# Designing a minibinder for V-type proton ATPase subunit E

The binder covers a largely helical surface of V-type proton ATPase subunit E from a Gammaproteobacteria bacterium. Leucines, valines and isoleucines make much of this surface hydrophobic, with several arginines among them and an aspartate in a loop.

The target sequence is: MNTEQQVETLQSALLARARALADETLARAKHEAERIGAEADTRLRVREESEQASAKQRAERVYRQKVQAAEIKMRAELDQLRWAHVQQVLDALQERLTTLVEDDAVYLPLLKALIARAAQAIEDGDLVAQVNARDYTRLQAHWSTLAAEWVPGKRIVLSPEGEDCSGGALVRNRDNTIRVDNRFEGRLERLADELQRIIVERLFATATPLAMRG

The starting minibinder, 92 residues long, is: MTNKEIAEIMLKMVEKAEKDPKLIGDPEAQFKLKEIKKILEEALEVSEKEARKIMKKVRRELMKIFPGSPEGYLLLLFQLFFGDEYDDDEDE

Here is the predicted structure of the unmutated complex.
Amino acid sequence: MNTEQQVETLQSALLARARALADETLARAKHEAERIGAEADTRLRVREESEQASAKQRAERVYRQKVQAAEIKMRAELDQLRWAHVQQVLDALQERLTTLVEDDAVYLPLLKALIARAAQAIEDGDLVAQVNARDYTRLQAHWSTLAAEWVPGKRIVLSPEGEDCSGGALVRNRDNTIRVDNRFEGRLERLADELQRIIVERLFATATPLAMRG
Amino acid sequence: MTNKEIAEIMLKMVEKAEKDPKLIGDPEAQFKLKEIKKILEEALEVSEKEARKIMKKVRRELMKIFPGSPEGYLLLLFQLFFGDEYDDDEDE
Repeated sequence: MNTEQQVETLQSALLARARALADETLARAKHEAERIGAEADTRLRVREESEQASAKQRAERVYRQKVQAAEIKMRAELDQLRWAHVQQVLDALQERLTTLVEDDAVYLPLLKALIARAAQAIEDGDLVAQVNARDYTRLQAHWSTLAAEWVPGKRIVLSPEGEDCSGGALVRNRDNTIRVDNRFEGRLERLADELQRIIVERLFATATPLAMRG
Repeated sequence: MTNKEIAEIMLKMVEKAEKDPKLIGDPEAQFKLKEIKKILEEALEVSEKEARKIMKKVRRELMKIFPGSPEGYLLLLFQLFFGDEYDDDEDE
């Protein structure tokens, strides 16, 4: 081998080593780029899953809120229908009470019972019964006999002042410090909640039995 | 009022309800009115003490009547006015 061949062989070996080092450097850079890309893909995937989970939770919350709002609206509409029917029943009762006062076979025993119960609820011995003008006119002539029969043991007088009522009586003591309102209107007002519960139970078959109330 | 006196009045009201035009064509209402009528008639045949127990049963059955007529409403109102006289302490 001459000197020129030795130089060419050394140059070739040096270029081959330089090429090998360059290839190694490029391979390492390629692996590092792939590692960085894989880590970025993983972070993107985790972030997408987190965003999807959060969006799903928000959607479920909105859905539940919309269902609750619809349930509230439906309940309000049902309550309006119940109220309308209760008013129809109360109106029919008022109409029938006005005709009931014309049937003495039913009305006079009822009036006796309403006055007697009110009088028993008042401890005083001197009482005043207040009735409508029609009942005052009918009862006044025989009141002393009726009072002894209806409210034995107490002095009850019939007030000449008419009540604005369809029937029944207001009973009070002489001093007007204790009053028991057994007018039809007064009793209907106190029974309004009980009547509503009965009507709802009869109409919807889901109400609690009324026997627990009475 | 005695429970028998209440029963007599309620029988008159039931008989009016049976003839109500809104109830005459309603077989279920007629059946229920007949049942209540039988219970009221039973109350008239027994002692006042036993009549009190029977009238508690009438109150319970009357609360089940579907009020679709003026006479039905009057029965309900009458029972509510007098039903408050039944004391829960007297169930012994």

Every structure and outcome here is a computer prediction, with no laboratory measurement behind it. Each step applies a pair of mutations to the baseline, the best design so far, and they are carried forward only where stated.

## 1. Binder Lys64 and Glu85

What happens with leucine in place of Lys64 and serine in place of Glu85?

The pair is expected to make little difference. The backbone hydrogen bond from position 64, in helix 3, to the target's Arg202 gives way to a glancing contact, while loop position 85 has no lasting contact in either form. That bond appears dispensable here.

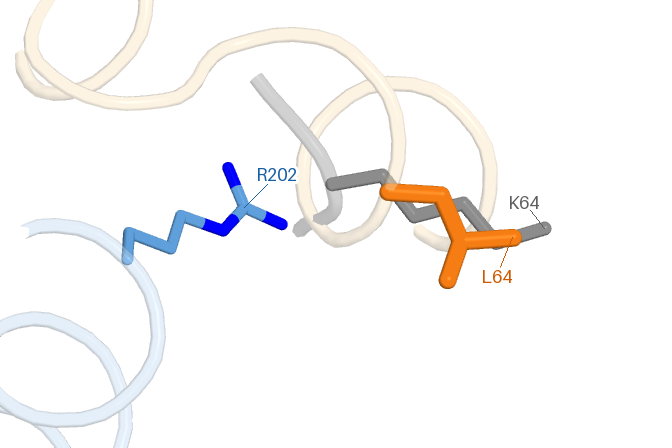
Leucine in place of Lys64 beside target Arg202, with the old side chain gray, the new one orange and the target blue. These views use one predicted model apiece and draw its polar contacts as dashes; some don't hold up in repeat predictions, and the text doesn't count them.

## 2. Binder Tyr73 and Leu80

How does the design fare with isoleucine in place of Tyr73 and asparagine in place of Leu80?

These mutations are expected to hurt. In helix 4, Tyr73 rests on the target's Val89 and Leu93, and Leu80 grazes Leu195, Ile198 and their neighbors. The variant cannot be placed reliably, so its contacts offer no explanation.

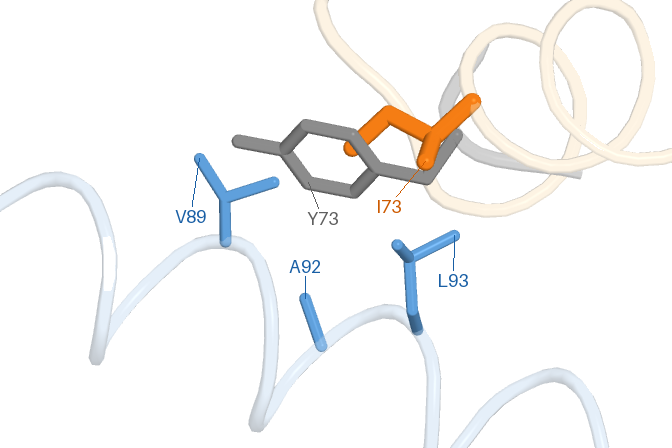
Isoleucine in place of Tyr73, overlaid on the earlier pose near target Val89, Ala92 and Leu93.

## 3. Binder Phe66 and Glu85

What about tryptophan in place of Phe66 and glutamine in place of Glu85?

No real change is expected. Tryptophan lies against the target's Arg202 as phenylalanine does, suggesting that either ring suits this loop, and position 85 still lacks a regular partner. The binder shifts, and helix 4 loses some packing on target Leu93 and Leu97.

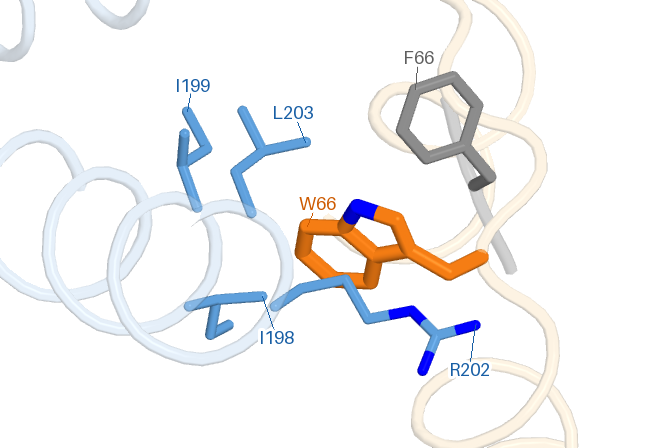
Tryptophan in place of Phe66, with target Ile198, Ile199, Arg202 and Leu203.

## 4. Binder Leu74 and Leu76

What follows from tyrosine in place of Leu74 and alanine in place of Leu76?

The pair is expected to help greatly and becomes part of the baseline. Tyr74 keeps leucine's contact with the target's Arg96 but leaves Leu100, and Ala76 gives up target Ile198. As the binder moves, its Met1 and Ile9 reach target Leu110, and its Glu5 forms a salt bridge with Arg117. The benefit may come from this new seating, though neither mutation can be credited alone.

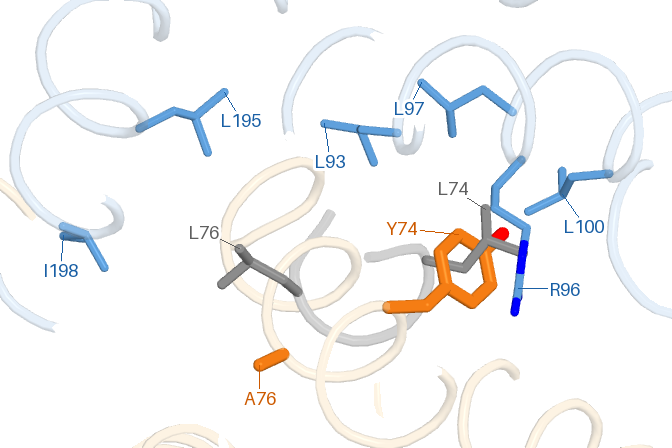
Tyrosine in place of Leu74 and alanine in place of Leu76, with target Leu93, Arg96, Leu100 and Ile198.

## 5. Binder Met13 and Tyr73

What is the effect of arginine in place of Met13 and phenylalanine in place of Tyr73?

Together they are expected to hurt badly. In the baseline, Met13 of helix 1 covers the target's Val106, and Tyr73 meets Val89. No dependable pose emerges for the variant. A charge against valine could be costly, but that is only an inference.

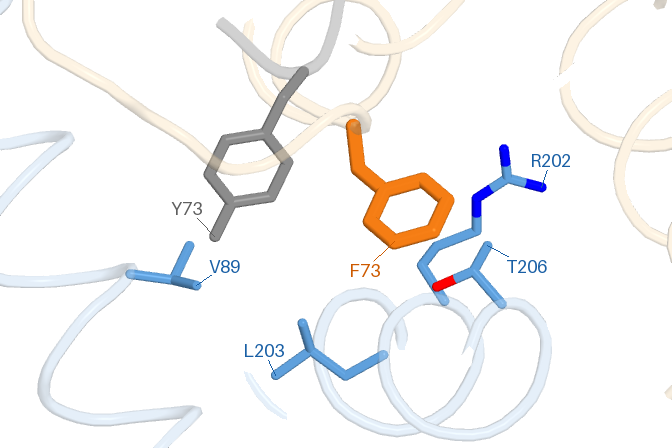
Phenylalanine in place of Tyr73, with target Val89, Arg202 and Leu203.

## 6. Binder Phe66 and Pro67

How does the loop respond to leucine in place of Phe66 and glycine in place of Pro67?

The change is expected to hurt. Phe66's light touch on the target's Arg202 disappears, and position 67 has no stable contact before or after. Binder Tyr73 gains target Ile199, while binder Lys12 loses a hydrogen bond to the backbone of Ala105. Glycine may also loosen a loop that proline stiffens.

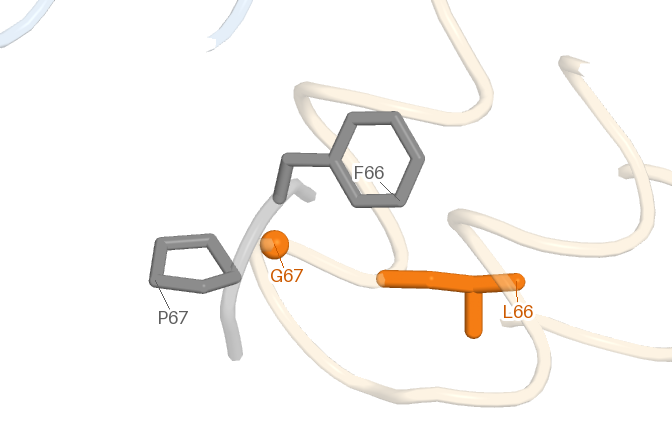
Leucine in place of Phe66 and glycine in place of Pro67, with the old binder overlaid on the new pose and no target residue near enough to draw.

## 7. Binder Ile9 and Glu71

What comes of threonine in place of Ile9 and tryptophan in place of Glu71?

This step is expected to hurt. The smaller, more polar Thr9 keeps the target's Leu110 but loses Pro109, and tryptophan cannot reproduce Glu71's salt bridge to target Arg96. The binder shifts so that its Asp20 pairs with Arg96, while its Met1 leaves Leu110 and its Glu5 leaves Arg117.

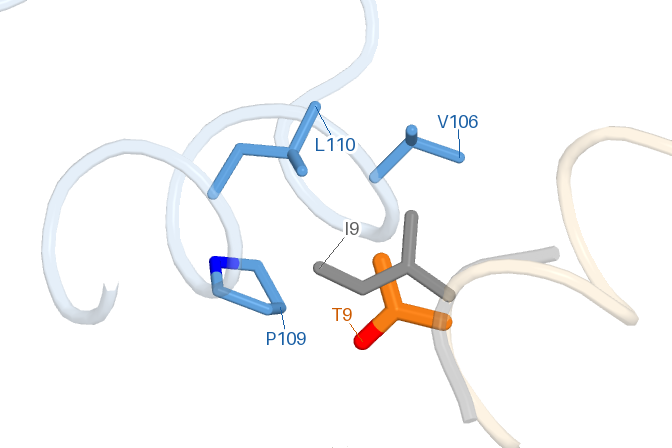
Threonine in place of Ile9, with target Val106, Pro109 and Leu110.

## 8. Binder Glu71 and Leu80

What if helix 4 has lysine in place of Glu71 and alanine in place of Leu80?

That is expected to hurt considerably. Lysine removes the salt bridge to the target's Arg96 and may be repelled by it. Ala80 trades leucine's packing on target Ile198 for a backbone hydrogen bond to Arg187. The pose moves, also separating binder Glu5 from Arg117.

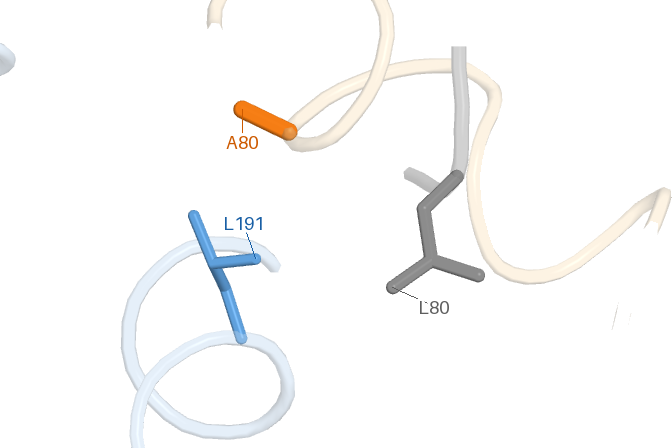
Alanine in place of Leu80 near target Leu191, with the old binder overlaid on the new pose.

## 9. Binder Ile54 and Ile65

What results from leucine in place of Ile54 and methionine in place of Ile65?

These mutations are expected to help, and both join the baseline. Neither helix 3 position holds a contact with the target before or after, yet binder Tyr73 gains packing on target Ile199 and Arg202. The effect is presumably indirect, perhaps through the binder's internal packing.

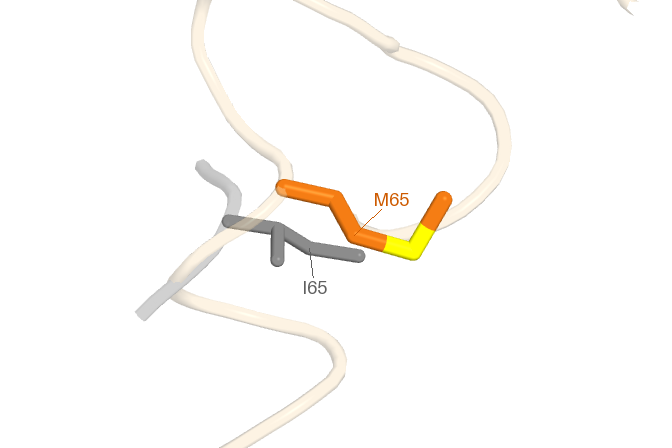
Methionine in place of Ile65, with no target residue close enough to show.

## 10. Binder Glu5 and Phe82

How do glycine in place of Glu5 and methionine in place of Phe82 turn out?

They are expected to hurt severely. Phe82 nestles among the target's Leu97, Leu110, Leu114, Phe184 and Arg187, whereas methionine only skims Ala113, Arg117 and Arg187. Gly5 loses glutamate's faint contacts with Ala113 and Arg117, and helix 1 slips off target Val106 and Leu110. The pocket may need a rigid ring, though glycine could also weaken the helix.

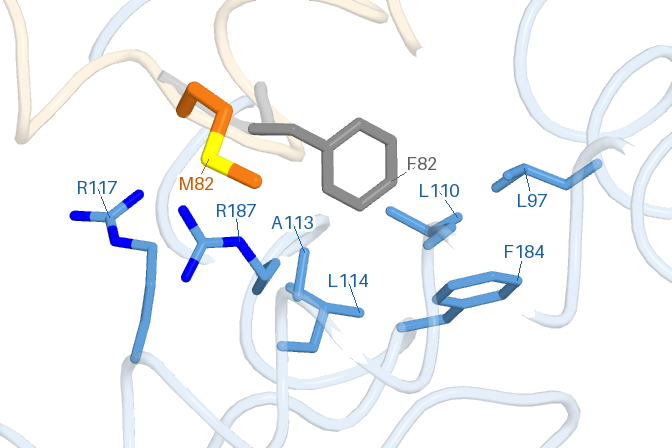
Methionine in place of Phe82, with target Leu97, Leu110, Leu114, Phe184 and Arg187.

## 11. Binder Gly68 and Tyr73

What happens with aspartate in place of Gly68 and glutamine in place of Tyr73?

The combination is expected to help, so the baseline takes on both. Loop position 68 remains without a partner. Gln73 merely brushes the target's Val89, giving up tyrosine's packing there and on Ile199 and Arg202, along with a hydrogen bond to Ile199's backbone. Binder Phe66 now reaches Ile199, and binder Met63 reaches Ile198, which may compensate.

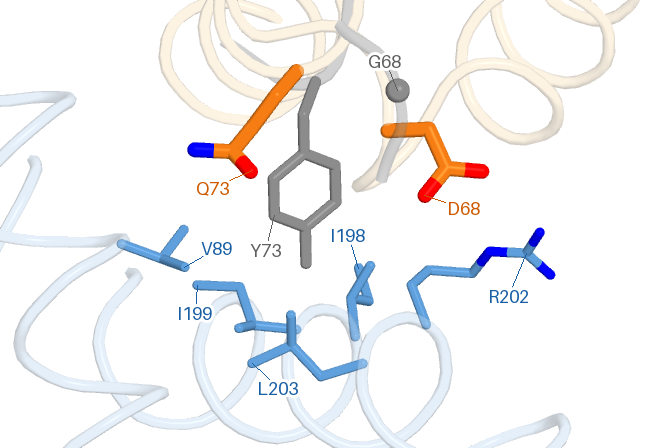
Glutamine in place of Tyr73 and aspartate in place of Gly68, with target Val89, Ile198, Ile199 and Arg202.

## 12. Binder Glu71 and Ala76

What about glutamine in place of Glu71 and leucine in place of Ala76?

This pair is expected to hurt. Glutamine reduces the salt bridge with the target's Arg96 to a hydrogen bond, and the restored Leu76, like alanine, finds no lasting contact. The missing charge is a plausible cause, although added bulk at 76 may contribute.

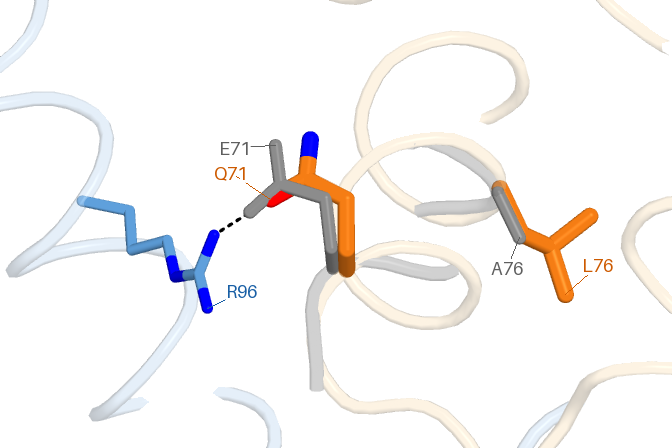
Glutamine in place of Glu71 and leucine in place of Ala76, with target Arg96.

## 13. Binder Ser47 and Phe66

How do the loops fare with aspartate in place of Ser47 and serine in place of Phe66?

The mutations are expected to hurt. Position 47 has no regular target contact either way, but little Ser66 abandons the ring's packing on target Ile199, Arg202 and Leu203. The binder shifts, and its Met1 and Ile9 leave Leu110. With steps 3 and 6, this suggests a preference for an aromatic ring at 66.

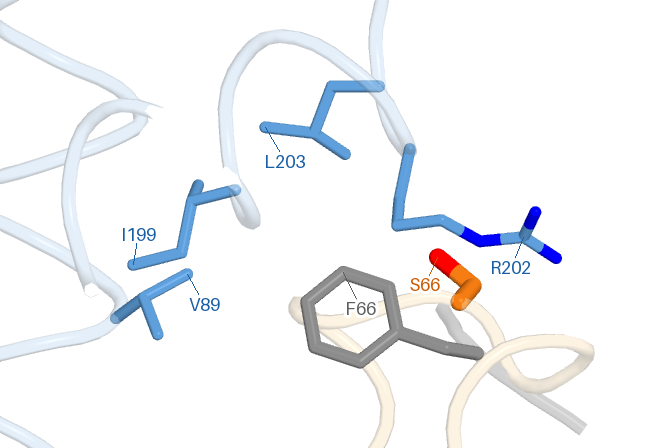
Serine in place of Phe66, with target Ile199, Arg202 and Leu203.

## 14. Binder Lys16 and Glu71

What follows from tyrosine in place of Lys16 and alanine in place of Glu71?

The step is expected to hurt a great deal. Tyr16, in helix 1, packs against and hydrogen-bonds to the target's Asp103 but lacks lysine's salt bridge. Ala71 loses the bridge to target Arg96, and the shifted pose breaks binder Glu5's bridge to Arg117. These charge pairs probably help hold the binder in register.

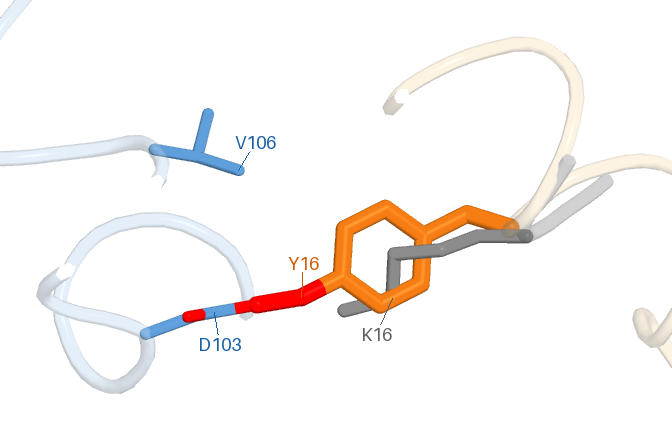
Tyrosine in place of Lys16 near target Asp103 and Val106, with the old binder overlaid on the new pose.

## 15. Binder Ile9 and Tyr74

What is the effect of valine in place of Ile9 and arginine in place of Tyr74?

They are expected to hurt sharply. In the baseline, Ile9 sits on the target's Pro109 and Leu110, and Tyr74 on Leu93 and Arg96. The variant's placement is too uncertain to interpret, though arginine might be repelled by Arg96.

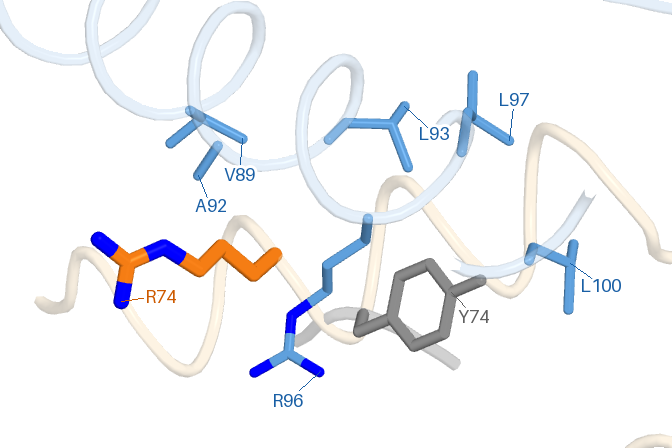
Arginine in place of Tyr74, with target Leu93, Arg96, Leu97 and Leu100.

## 16. Binder Lys64 and Phe82

What comes of glutamine in place of Lys64 and tyrosine in place of Phe82?

This change is expected to hurt substantially. Gln64 makes a backbone hydrogen bond to the target's Arg202, which lysine only grazes. Tyr82, however, leaves phenylalanine's pocket and just brushes target Leu110 and Arg117 as the binder moves. Its hydroxyl may be hard to bury there, so a ring alone seems insufficient.

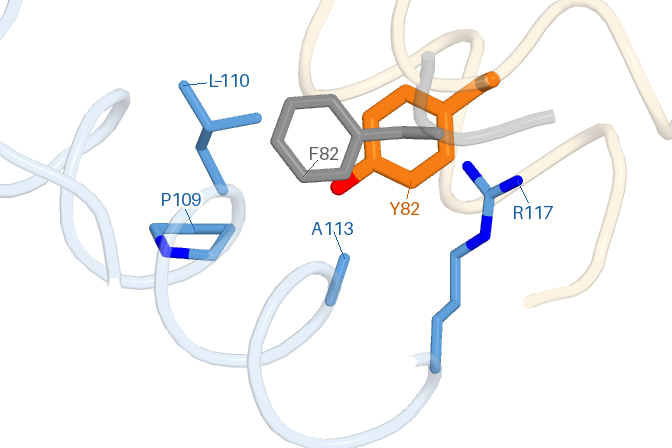
Tyrosine in place of Phe82 near target Leu110, Ala113 and Arg117, with the old binder overlaid on the new pose.

## 17. Binder Glu5 and Leu77

What if the binder has arginine in place of Glu5 and methionine in place of Leu77?

The pair is expected to hurt heavily. Arg5 leaves the target's Ala113 and the salt bridge with Arg117, settling on Pro109. Met77 keeps target Leu93 and exchanges Ile199 for Val89, Leu191 and Leu195. Charge repulsion may drive the accompanying shift, which takes binder Met1 off Leu110 and Ala113.

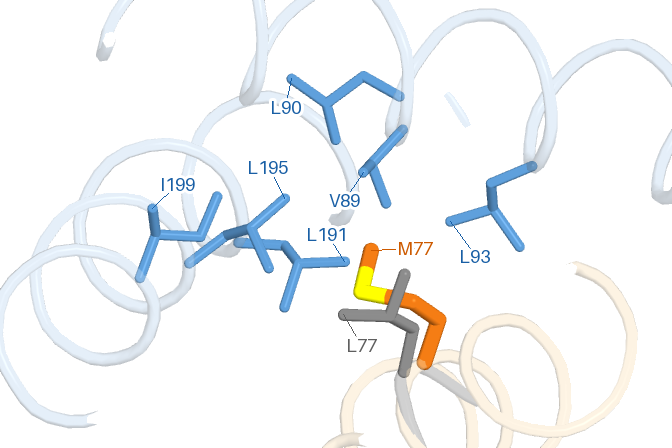
Methionine in place of Leu77, with target Val89, Leu93, Leu191, Leu195 and Ile199.

## 18. Binder Tyr74 and Phe81

How do glutamate in place of Tyr74 and tryptophan in place of Phe81 turn out?

They are expected to hurt greatly. Glu74 forms a salt bridge with the target's Arg96 but loses tyrosine's packing there and on Leu93. Trp81 retains target Leu97, Phe184 and Arg187, including the backbone hydrogen bond, while trading Leu188 and Leu195 for Leu114. Binder Met1 also loses Leu110, and Glu5 its bridge to Arg117. The new charge pair apparently cannot offset these losses.

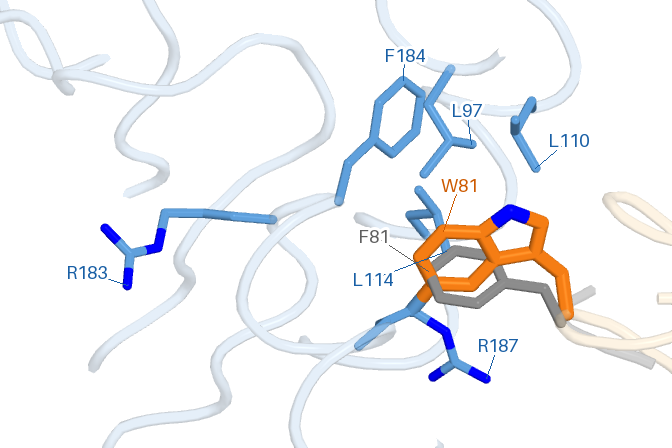
Tryptophan in place of Phe81 near target Leu97, Leu114, Phe184 and Arg187, with the old binder overlaid on the new pose.

## The resulting design

The best design is the baseline from step 11, carrying Leu54, Met65, Asp68, Gln73, Tyr74 and Ala76. It is predicted to be far better than the start, with a confidently modelled interface.

Its sequence is: MTNKEIAEIMLKMVEKAEKDPKLIGDPEAQFKLKEIKKILEEALEVSEKEARKLMKKVRRELMKMFPDSPEGQYLALFQLFFGDEYDDDEDE

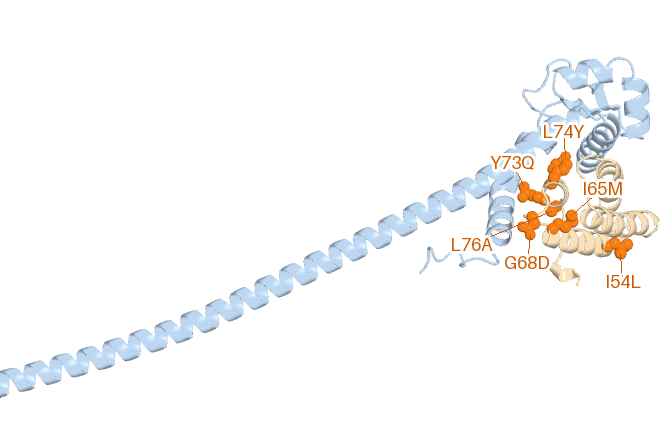
The final complex, with the target pale blue, the binder pale orange and side chains that differ from the start as orange spheres.

## What this target wants

Because the mutations come in pairs, preferences at single positions are inferences. The predictions favor a hydrophobic center on binder helix 4, with phenylalanines at 81 and 82 against the target's Leu97, Phe184, Arg187 and nearby leucines. Around them, binder Tyr74 covers target Leu93 and Arg96, Leu77 meets Leu93 and Ile199, Phe78 meets Leu100 and Leu110, and Leu80 meets Ile198. Alanine at 76 and glutamine at 73 suit this arrangement.

On one flank, they favor nonpolar binder residues at 1, 9 and 13 along the target's surface from Val106 to Leu114. On the other, they favor an aromatic ring at binder position 66 beside Met63, covering target Ile198, Ile199, Arg202 and Leu203. Complementary charges complete the interface: binder Glu5 with target Arg117, Lys16 with Asp103, and Glu71 with Arg96.

The predictions argue against removing or reversing those charges, putting a charge at binder position 13 or 74, shrinking 9, 66 or 80, or replacing the central phenylalanines, even with other aromatic residues.